# Mutating a nanobody against a Strongyloidea FtsJ domain

The target is an FtsJ domain-containing protein from Strongyloidea, and the sequence used here may be just one domain of it. The binder is a 117-residue nanobody.

Target sequence: MAYCILLLGEKFKLIILDACGDVQTQTRICPANDFMKSGVIKDIARVLEDNGVLTVNIISSRDFAANEEDVLAAYEEHFKTCFLLRYSEVQRLLVCTQREGWNFDKQKKRFMKNFRNVDDRFDFGLADIIYREN

Starting nanobody: QVQLQESGGGLVQPGGSLRLSCAASGSVSRIYAMGWYRQAPGKQREPVAISLLSGLPIYAEPVKGRFTISRDNAQNKVYLQMNSLKPEDTAVYYCWLLAEGSPGFSWGQGTQVTVSS

Predicted complex (target, then binder):
Amino acid sequence: MAYCILLLGEKFKLIILDACGDVQTQTRICPANDFMKSGVIKDIARVLEDNGVLTVNIISSRDFAANEEDVLAAYEEHFKTCFLLRYSEVQRLLVCTQREGWNFDKQKKRFMKNFRNVDDRFDFGLADIIYREN
Amino acid sequence: QVQLQESGGGLVQPGGSLRLSCAASGSVSRIYAMGWYRQAPGKQREPVAISLLSGLPIYAEPVKGRFTISRDNAQNKVYLQMNSLKPEDTAVYYCWLLAEGSPGFSWGQGTQVTVSS
């Protein structure tokens, strides 16, 4: 058994939240209800670097606009900048960061470079779609 | 100031189980999160599990349903119960934490987990 002392390192630079729940009385499938709780979203923001990025997969069976607005509103309480990206007619990716004034249209090249690296690593197959639709 | 002591690694057959433990000691302020990373030979390190202050666990997709993280806040300990182990789980497992007032994570030197026949 070994003791170790770590010097302070980096927090998470990117968190991909793809956490879906059982649909009971609601049409939002992702994120699950636990990830709509203010305390949980606050905890996620704490483990993210100040210039890091959170992505949240939003999947619904219906009520698409209402559900995506609910998720956006919940996460905007804890992040300085959030916005929605399209990757299908009805499904969305929420992107949040603590950077003030971050704007996808102005930062698209850098965001897509970083997202493509993650997309290739995990084989999501979403980078080209997101680039075309946004 | 914070010291992380890991234990519980070892050699196990596929389908077996291991329980990792990690204790934080020293001058430890409020702990916002504790968790585990792993690094397999020739691969990048990857997150395994996070235990948030709210108590909610977050798992990496390859371990979902097989691994369970828990923490004992009174003793500043975090555990990783690893069930249904596979050869691809072979890695060095690192404990980490984020404390209030800290600019980043602290983590240990790691414990080896080997899943092999």
């Amino acid at each position: 058994m070994a003791y170790c002392i770590l010097l302070l390192g980096e927090k998470f630079k990117l968190i991909i939240l793809d956490a879906c729940g059982d649909v009971q009385t609601q049409t939002r499938i992702c994120p699950a209800n636990d990830f709509m709780k203010s305390g949980v979203i606050k905890d996620i923001a704490r483990v993210l670097e100040d210039n890091g990025v959170l992505t949240v997969n939003i999947i619904s069976s219906r009520d698409f606009a209402a559900n995506e607005e609910d998720v956006l509103a919940a996460y905007e309480e804890h992040f300085k900048t959030c916005f929605l990206l399209r990757y299908s007619e009805v499904q969305r990716l929420l992107v949040c960061t603590q950077r003030e004034g971050w704007n996808f249209d102005k930062q698209k090249k850098r965001f897509m470079k970083n997202f493509r690296n993650v997309d290739d690593r995990f084989d999501f197959g979403l980078a080209d779609i997101i680039y075309r639709e946004n | 100031q914070v010291q992380l002591q890991e234990s519980g690694g070892g050699l196990v057959q596929p389908g077996g189980s291991l329980r990792l433990s990690c204790a934080a000691s020293g001058s430890v302020s409020r702990i916002y999160a504790m968790g585990w990373y792993r690094q397999a030979p020739g691969k990048q390190r990857e997150p395994v599990a996070i235990s948030l202050l709210s108590g909610l666990p977050i798992y990496a997709e390859p371990v979902k349903g097989r691994f369970t993280i828990s923490r004992d806040n009174a003793q500043n300990k975090v555990y990783l119960q690893m069930n249904s182990l596979k050869p691809e789980d072979t890695a060095v497992y690192y404990c980490w934490l984020l404390a209030e007032g800290s600019p980043g994570f602290s983590w240990g030197q790691g414990t080896q987990v080997t899943v092999s026949s």

The site combines a helical stretch of the target, from Asp34 to Val47, with a short strand near the N-terminus and a loop carrying Glu10, Lys11 and Phe12. Numbering runs sequentially along each chain and follows no antibody scheme.

Every structure and binding outcome here is computed, and none has been checked by experiment. Each design mutates the parent sequence, meaning the best nanobody up to that point.

## Y32I, L52F, L56A and S102Y

Is binding lost with Y32I, L52F, L56A and S102Y?

Result: Yes, predicted binding declines sharply, and the parent stays.

The nanobody's Tyr32 rests against the target's Arg46, Leu52 against Asp43, and Leu56 against Asp34, Phe35 and Val40. Its Ser102 has no steady partner. The variant has no reliable bound structure, so its contacts are unknown. Alanine may underfill the patch that Leu56 covers, but no single mutation can be blamed.

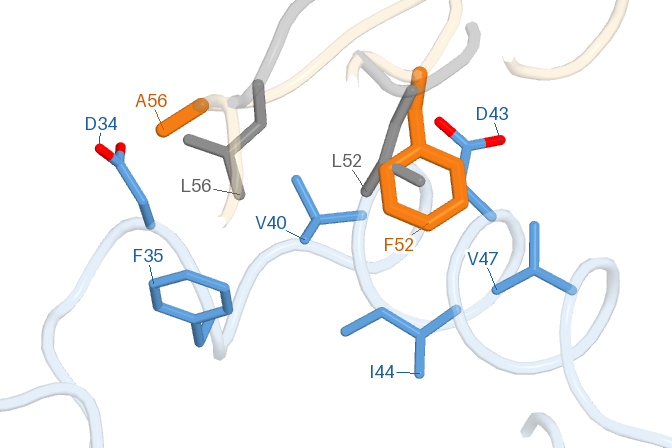
L52F and L56A on the parent's pose near target Phe35, Val40 and Asp43, with old side chains gray, new ones orange and target residues blue. Dashes in these pictures mark polar contacts in a single prediction; the description keeps to bonds found in a majority of the models.

## Y32R

Is it true that Y32R would leave binding unaffected?

Result: No, predicted binding drops steeply.

In CDR1, Tyr32 lies against the target's Arg46. An arginine here could bring two positive charges together, which may explain why no convincing complex emerges. Tyr32 stays.

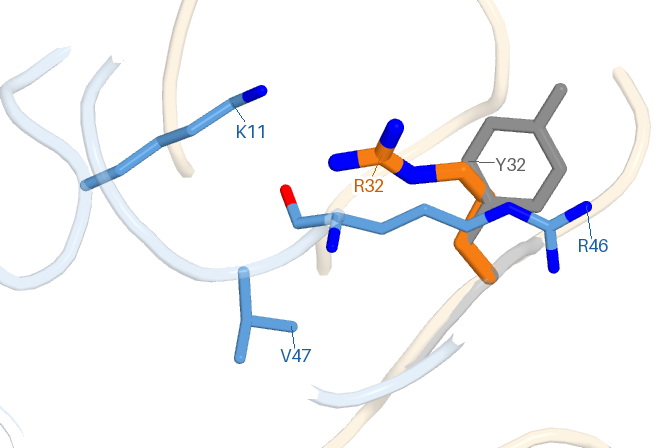
Y32R on the parent's pose, with target Lys11, Arg46 and Val47.

## S54R, I58K, S102P and G104A

Would a variant with S54R, I58K, S102P and G104A be preferred over the parent?

Result: No, the parent is predicted to bind far better and is kept.

In CDR2, Ser54 hydrogen-bonds to the target's Asp43 and Ile58 leans on its Phe35. In CDR3, Ser102 has no lasting contact and Gly104 only grazes the target's Gly9 and Lys11. The variant cannot be placed reliably. Lysine seems ill suited to a hydrophobic contact, though any of the four mutations could contribute.

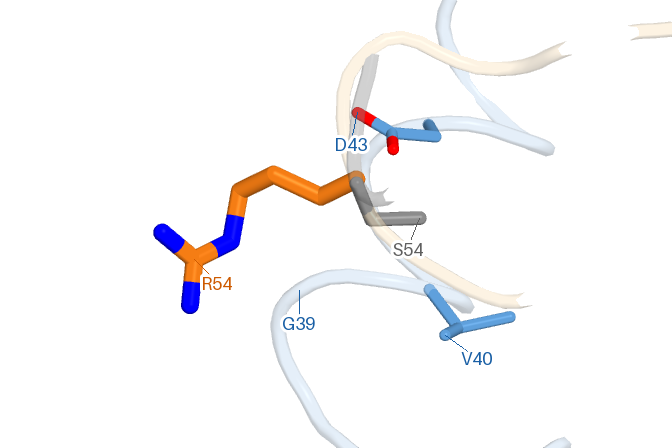
S54R on the parent's pose, with target Gly39, Val40 and Asp43.

## I58V

Claim: I58V makes a better binder than the parent. Agree or disagree?

Result: Disagree; it is predicted to bind much worse.

Valine is just one carbon smaller than isoleucine, yet the modelled complex becomes uncertain. The nanobody probably needs isoleucine's reach to meet the target's Phe35. Ile58 is retained.

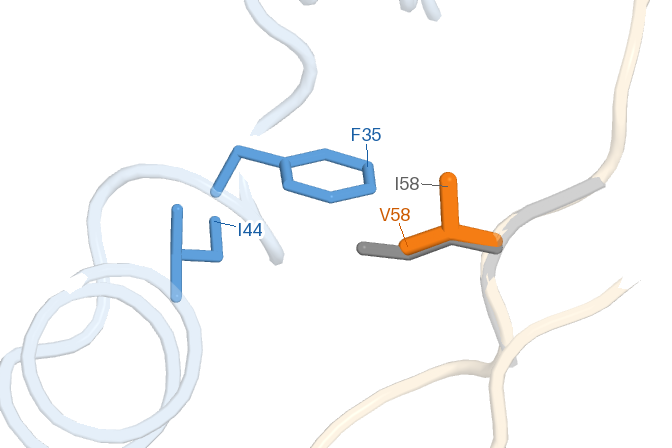
I58V on the parent's pose, with target Phe35 and Ile44.

## S54T

Might S54T be expected to bind more poorly?

Result: Yes, far poorer binding is expected, so Ser54 remains.

The nanobody's Ser54 bonds to the target's Asp43 through both backbone and side chain. Threonine keeps a hydroxyl but gives no dependable pose. Its extra methyl may crowd the helix or strain the CDR2 turn.

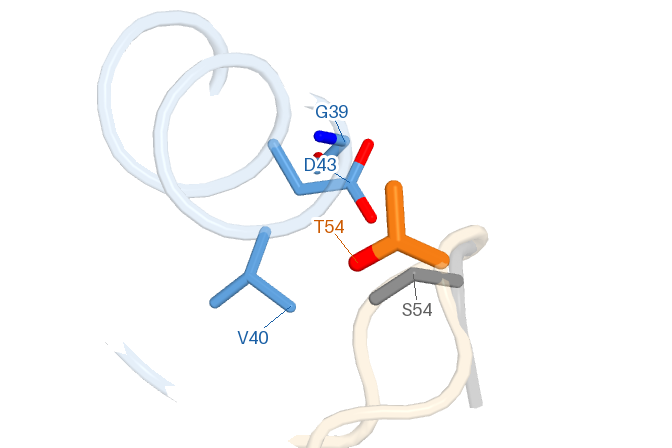
S54T on the parent's pose, with target Gly39, Val40 and Asp43.

## V28I, S54T, S102Q and P103S

Is binding lost with V28I, S54T, S102Q and P103S?

Result: Yes, predicted binding falls heavily, and the parent stands.

The nanobody's Val28 and Ser102 make no stable contacts, while Pro103 brushes the target's Gly9 and Lys11. S54T already unsettles the complex alone, so the lack of a clear pose says little about the other mutations.

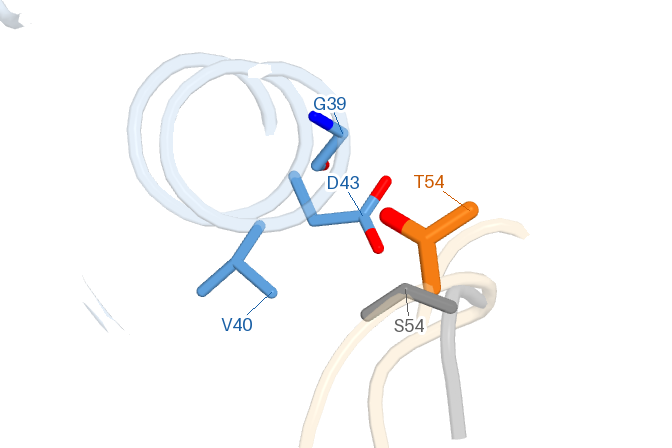
S54T from this design on the parent's pose, with target Gly39, Val40 and Asp43.

## S54L, L56Q, I58E and P103W

Is it true that S54L, L56Q, I58E and P103W would leave binding unaffected?

Result: No, computed binding drops greatly, and all four are discarded.

Polar side chains replace both CDR2 residues covering the target's Phe35, leucine removes the hydroxyl that bonds to its Asp43, and tryptophan adds bulk to CDR3. Any of these could explain why the nanobody finds no settled position.

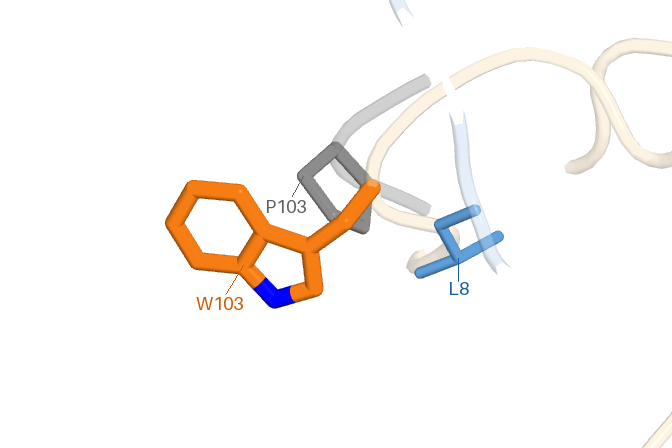
P103W on the parent's pose, with target Leu8.

## G104R

Would G104R be preferred over the parent?

Result: Yes, it is predicted to bind better and becomes the new parent.

Gly104 hardly reaches the target's Gly9 and Lys11. Arginine lies along the target's Glu10 and forms a salt bridge with it, and the nanobody shifts position. A long, positive side chain suits this acidic loop residue, and that pairing likely drives the gain.

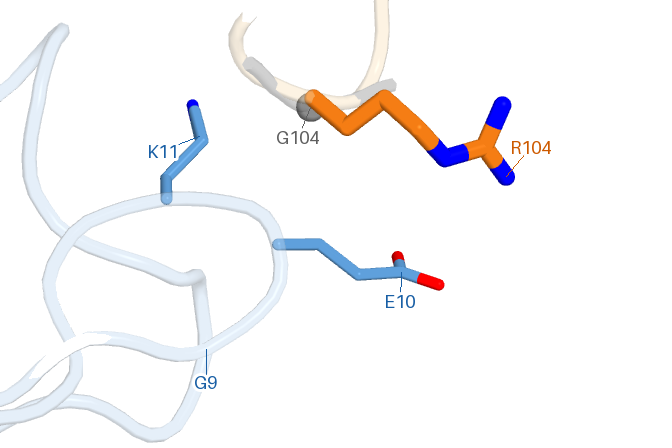
G104R with target Gly9, Glu10 and Lys11.

## F105Y

Claim: F105Y makes a better binder than the parent. Agree or disagree?

Result: Disagree; predicted binding is far worse, and Phe105 stays.

This CDR3 ring nestles among the target's Leu8, Lys11, Phe12 and Val47, while its backbone bonds to that of Glu10. Adding a hydroxyl leaves no credible pose. The largely hydrophobic pocket may lack either room or a hydrogen-bond partner for it.

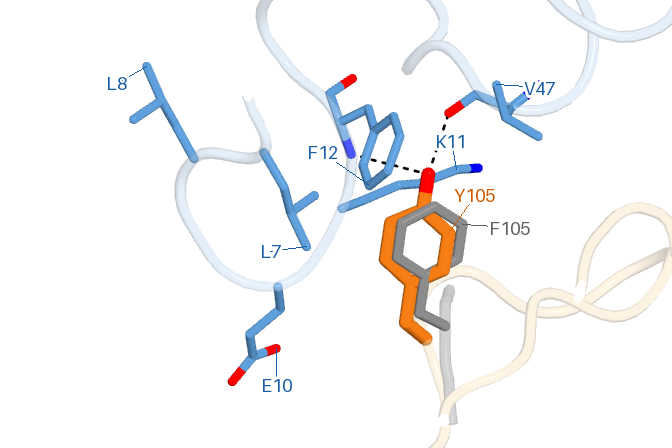
F105Y with target Leu8, Glu10, Lys11, Phe12 and Val47.

## Y32N, L52F, L98I and R104S

Might a variant with Y32N, L52F, L98I and R104S be expected to bind more poorly?

Result: Yes, much poorer binding is expected, and the parent is unchanged.

Serine cannot reproduce Arg104's salt bridge to the target's Glu10. The other mutations alter residues touching the target's Arg46 (Tyr32), Asp43 (Leu52), and Lys11 and Val47 (Leu98). With no trustworthy complex, their effects cannot be separated.

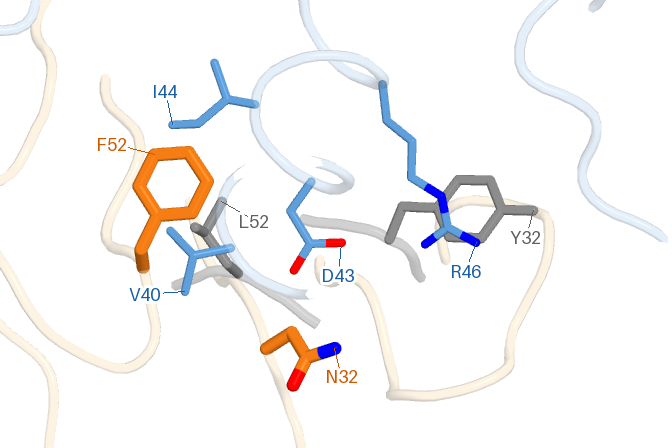
L52F and Y32N with target Val40, Asp43, Ile44 and Arg46.

## Y32Q, I58E, P103W and F105D

Is binding lost with Y32Q, I58E, P103W and F105D?

Result: Yes, modelled binding declines severely, so none is kept.

Acidic residues replace two hydrophobic contacts, Ile58 at the target's Phe35 and Phe105 beside its Phe12. Burying charge is costly and plausibly explains the unresolved pose. Changing Tyr32 beside the target's Arg46, or Pro103 at the interface's edge, may also matter.

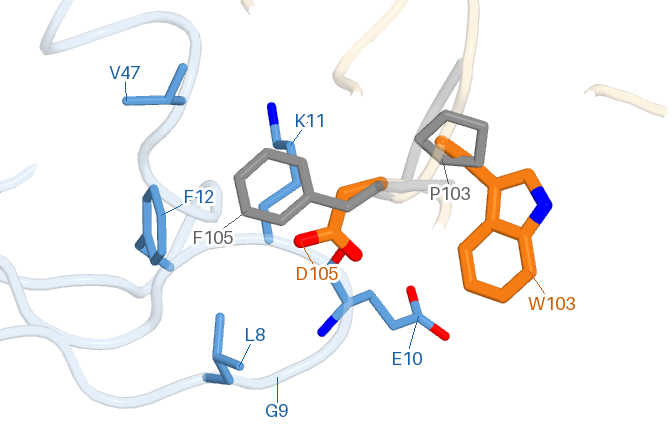
F105D and P103W on the parent's pose, with target Glu10, Lys11, Phe12 and Val47.

## A33P, S54G, L56V and S102Q

Is it true that A33P, S54G, L56V and S102Q would leave binding unaffected?

Result: No, predicted binding rises, and all four pass into the new parent.

Ala33 only skims the target's Val47, whereas proline presses against both Val47 and Asp43. Val56 keeps leucine's contacts with the target's Asp34, Phe35 and Val40. Gly54 gives up serine's hydrogen bonds to Asp43, and Gln102, like serine, has no steady partner.

The nanobody also resettles. Its Leu52 gains the target's Val40 and Ile44, and its framework Pro47 reaches Phe12. Meanwhile Tyr32 leaves the target's Arg46, and Gln44 loses a hydrogen bond to Arg121.

Added hydrophobic packing may outweigh these losses, though no mutation can take sole credit. Glycine's acceptance here suggests that the trouble with S54T is one of shape more than hydrogen bonding.

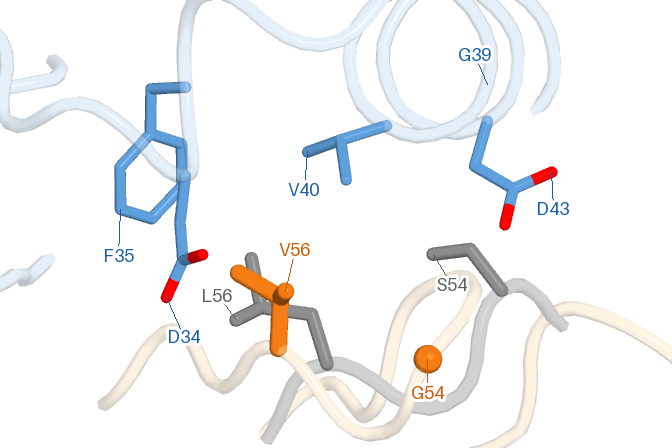
L56V and S54G with target Asp34, Phe35, Gly39, Val40 and Asp43.

## P33D and L52Y

Would a variant with P33D and L52Y be preferred over the parent?

Result: No, the parent is predicted to bind much better and remains in place.

Pro33 touches the target's Asp43 and Val47, and Leu52 fits against Val40, Asp43 and Ile44. The variant has no well-defined pose. Aspartate could be repelled by Asp43, tyrosine could be too bulky against the helix, or both.

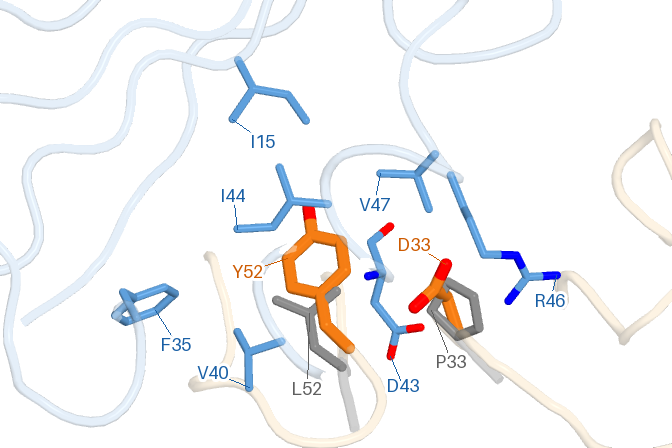
L52Y and P33D on the parent's pose, with target Val40, Asp43, Ile44 and Val47.

## V56F

Claim: V56F makes a better binder than the parent. Agree or disagree?

Result: Disagree; it is predicted to bind far worse, and Val56 is kept.

The patch formed by the target's Asp34, Phe35 and Val40 accommodates leucine or valine, but phenylalanine yields no secure placement. Its rigid ring is probably too large for the space.

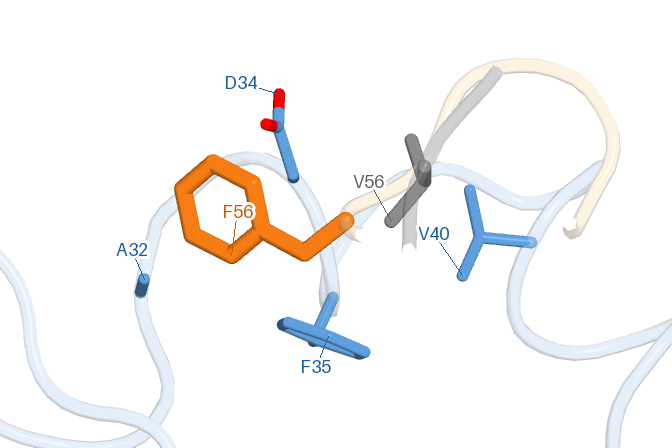
V56F with target Ala32, Asp34, Phe35 and Val40.

## L53E and P103T

Might a variant with L53E and P103T be expected to bind more poorly?

Result: No; it is expected to bind better, and both mutations are kept.

Glu53 preserves leucine's contact with the target's Gly39 and its backbone hydrogen bond to Asp43, although it brings a like charge near that aspartate. Thr103 preserves the backbone bond that proline now makes to the target's Lys11.

Elsewhere, Ile58 trades the target's Leu17 for Ile44, and Gln102 gains a backbone hydrogen bond to Arg46. The mutated residues' own contacts do not explain the gain, which may come from these nearby adjustments.

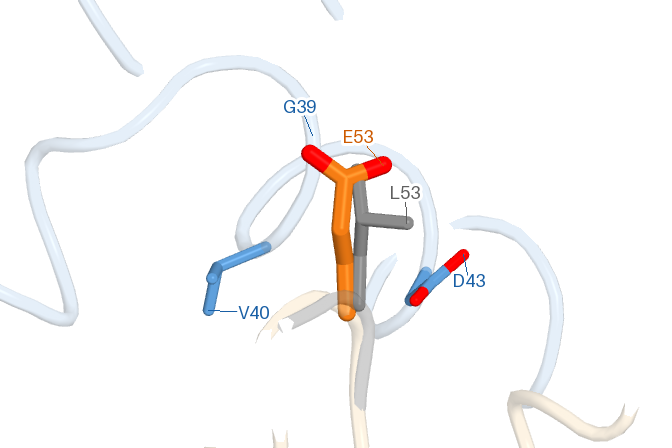
L53E with target Gly39, Val40 and Asp43.

## The final design

The best design carries A33P, L53E, S54G, L56V, S102Q, P103T and G104R. It is predicted to bind far better than the starting nanobody, with a confidently modelled interface.

Final nanobody: QVQLQESGGGLVQPGGSLRLSCAASGSVSRIYPMGWYRQAPGKQREPVAISLEGGVPIYAEPVKGRFTISRDNAQNKVYLQMNSLKPEDTAVYYCWLLAEGQTRFSWGQGTQVTVSS

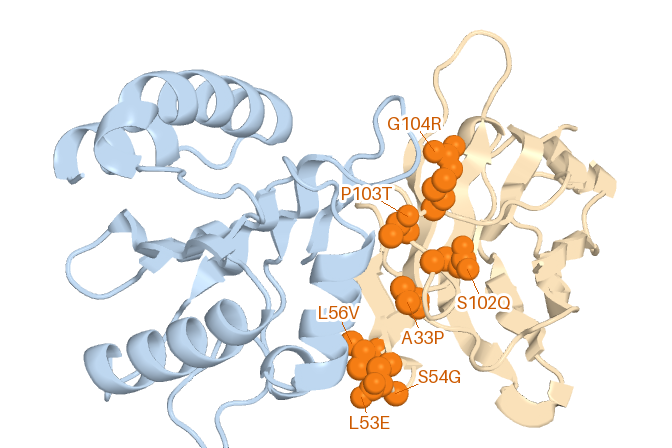
The whole final complex, with the target pale blue, the nanobody pale orange and side chains that differ from the start as orange spheres.

## What this target wants

Along the target's helix, the predictions favor closely sized aliphatic side chains on the nanobody: Pro33 at Val47, Leu52 at Ile44, Val56 at Phe35 and Val40, and Ile58 at Phe35 and Ile44. Position 54 does best when small, as serine or glycine.

Around the target's Phe12 and Val47, they favor a hydrophobic cluster of the nanobody's Pro47, Ile50, Trp96, Leu98 and Phe105. Salt bridges complete the interface, from Arg104 to the target's Glu10 and from Arg30 to its Asp43, along with CDR3 backbone hydrogen bonds to Glu10, Lys11 and Arg46. Of the improvements, only Arg104 is isolated by a single mutation.

The predictions disfavor arginine at 32, threonine at 54, phenylalanine at 56, valine at 58 and tyrosine at 105. Charged replacements for the hydrophobic contacts also look unpromising, though they appear only in combinations. At this site, even one added hydroxyl or one missing carbon can undo the modelled fit.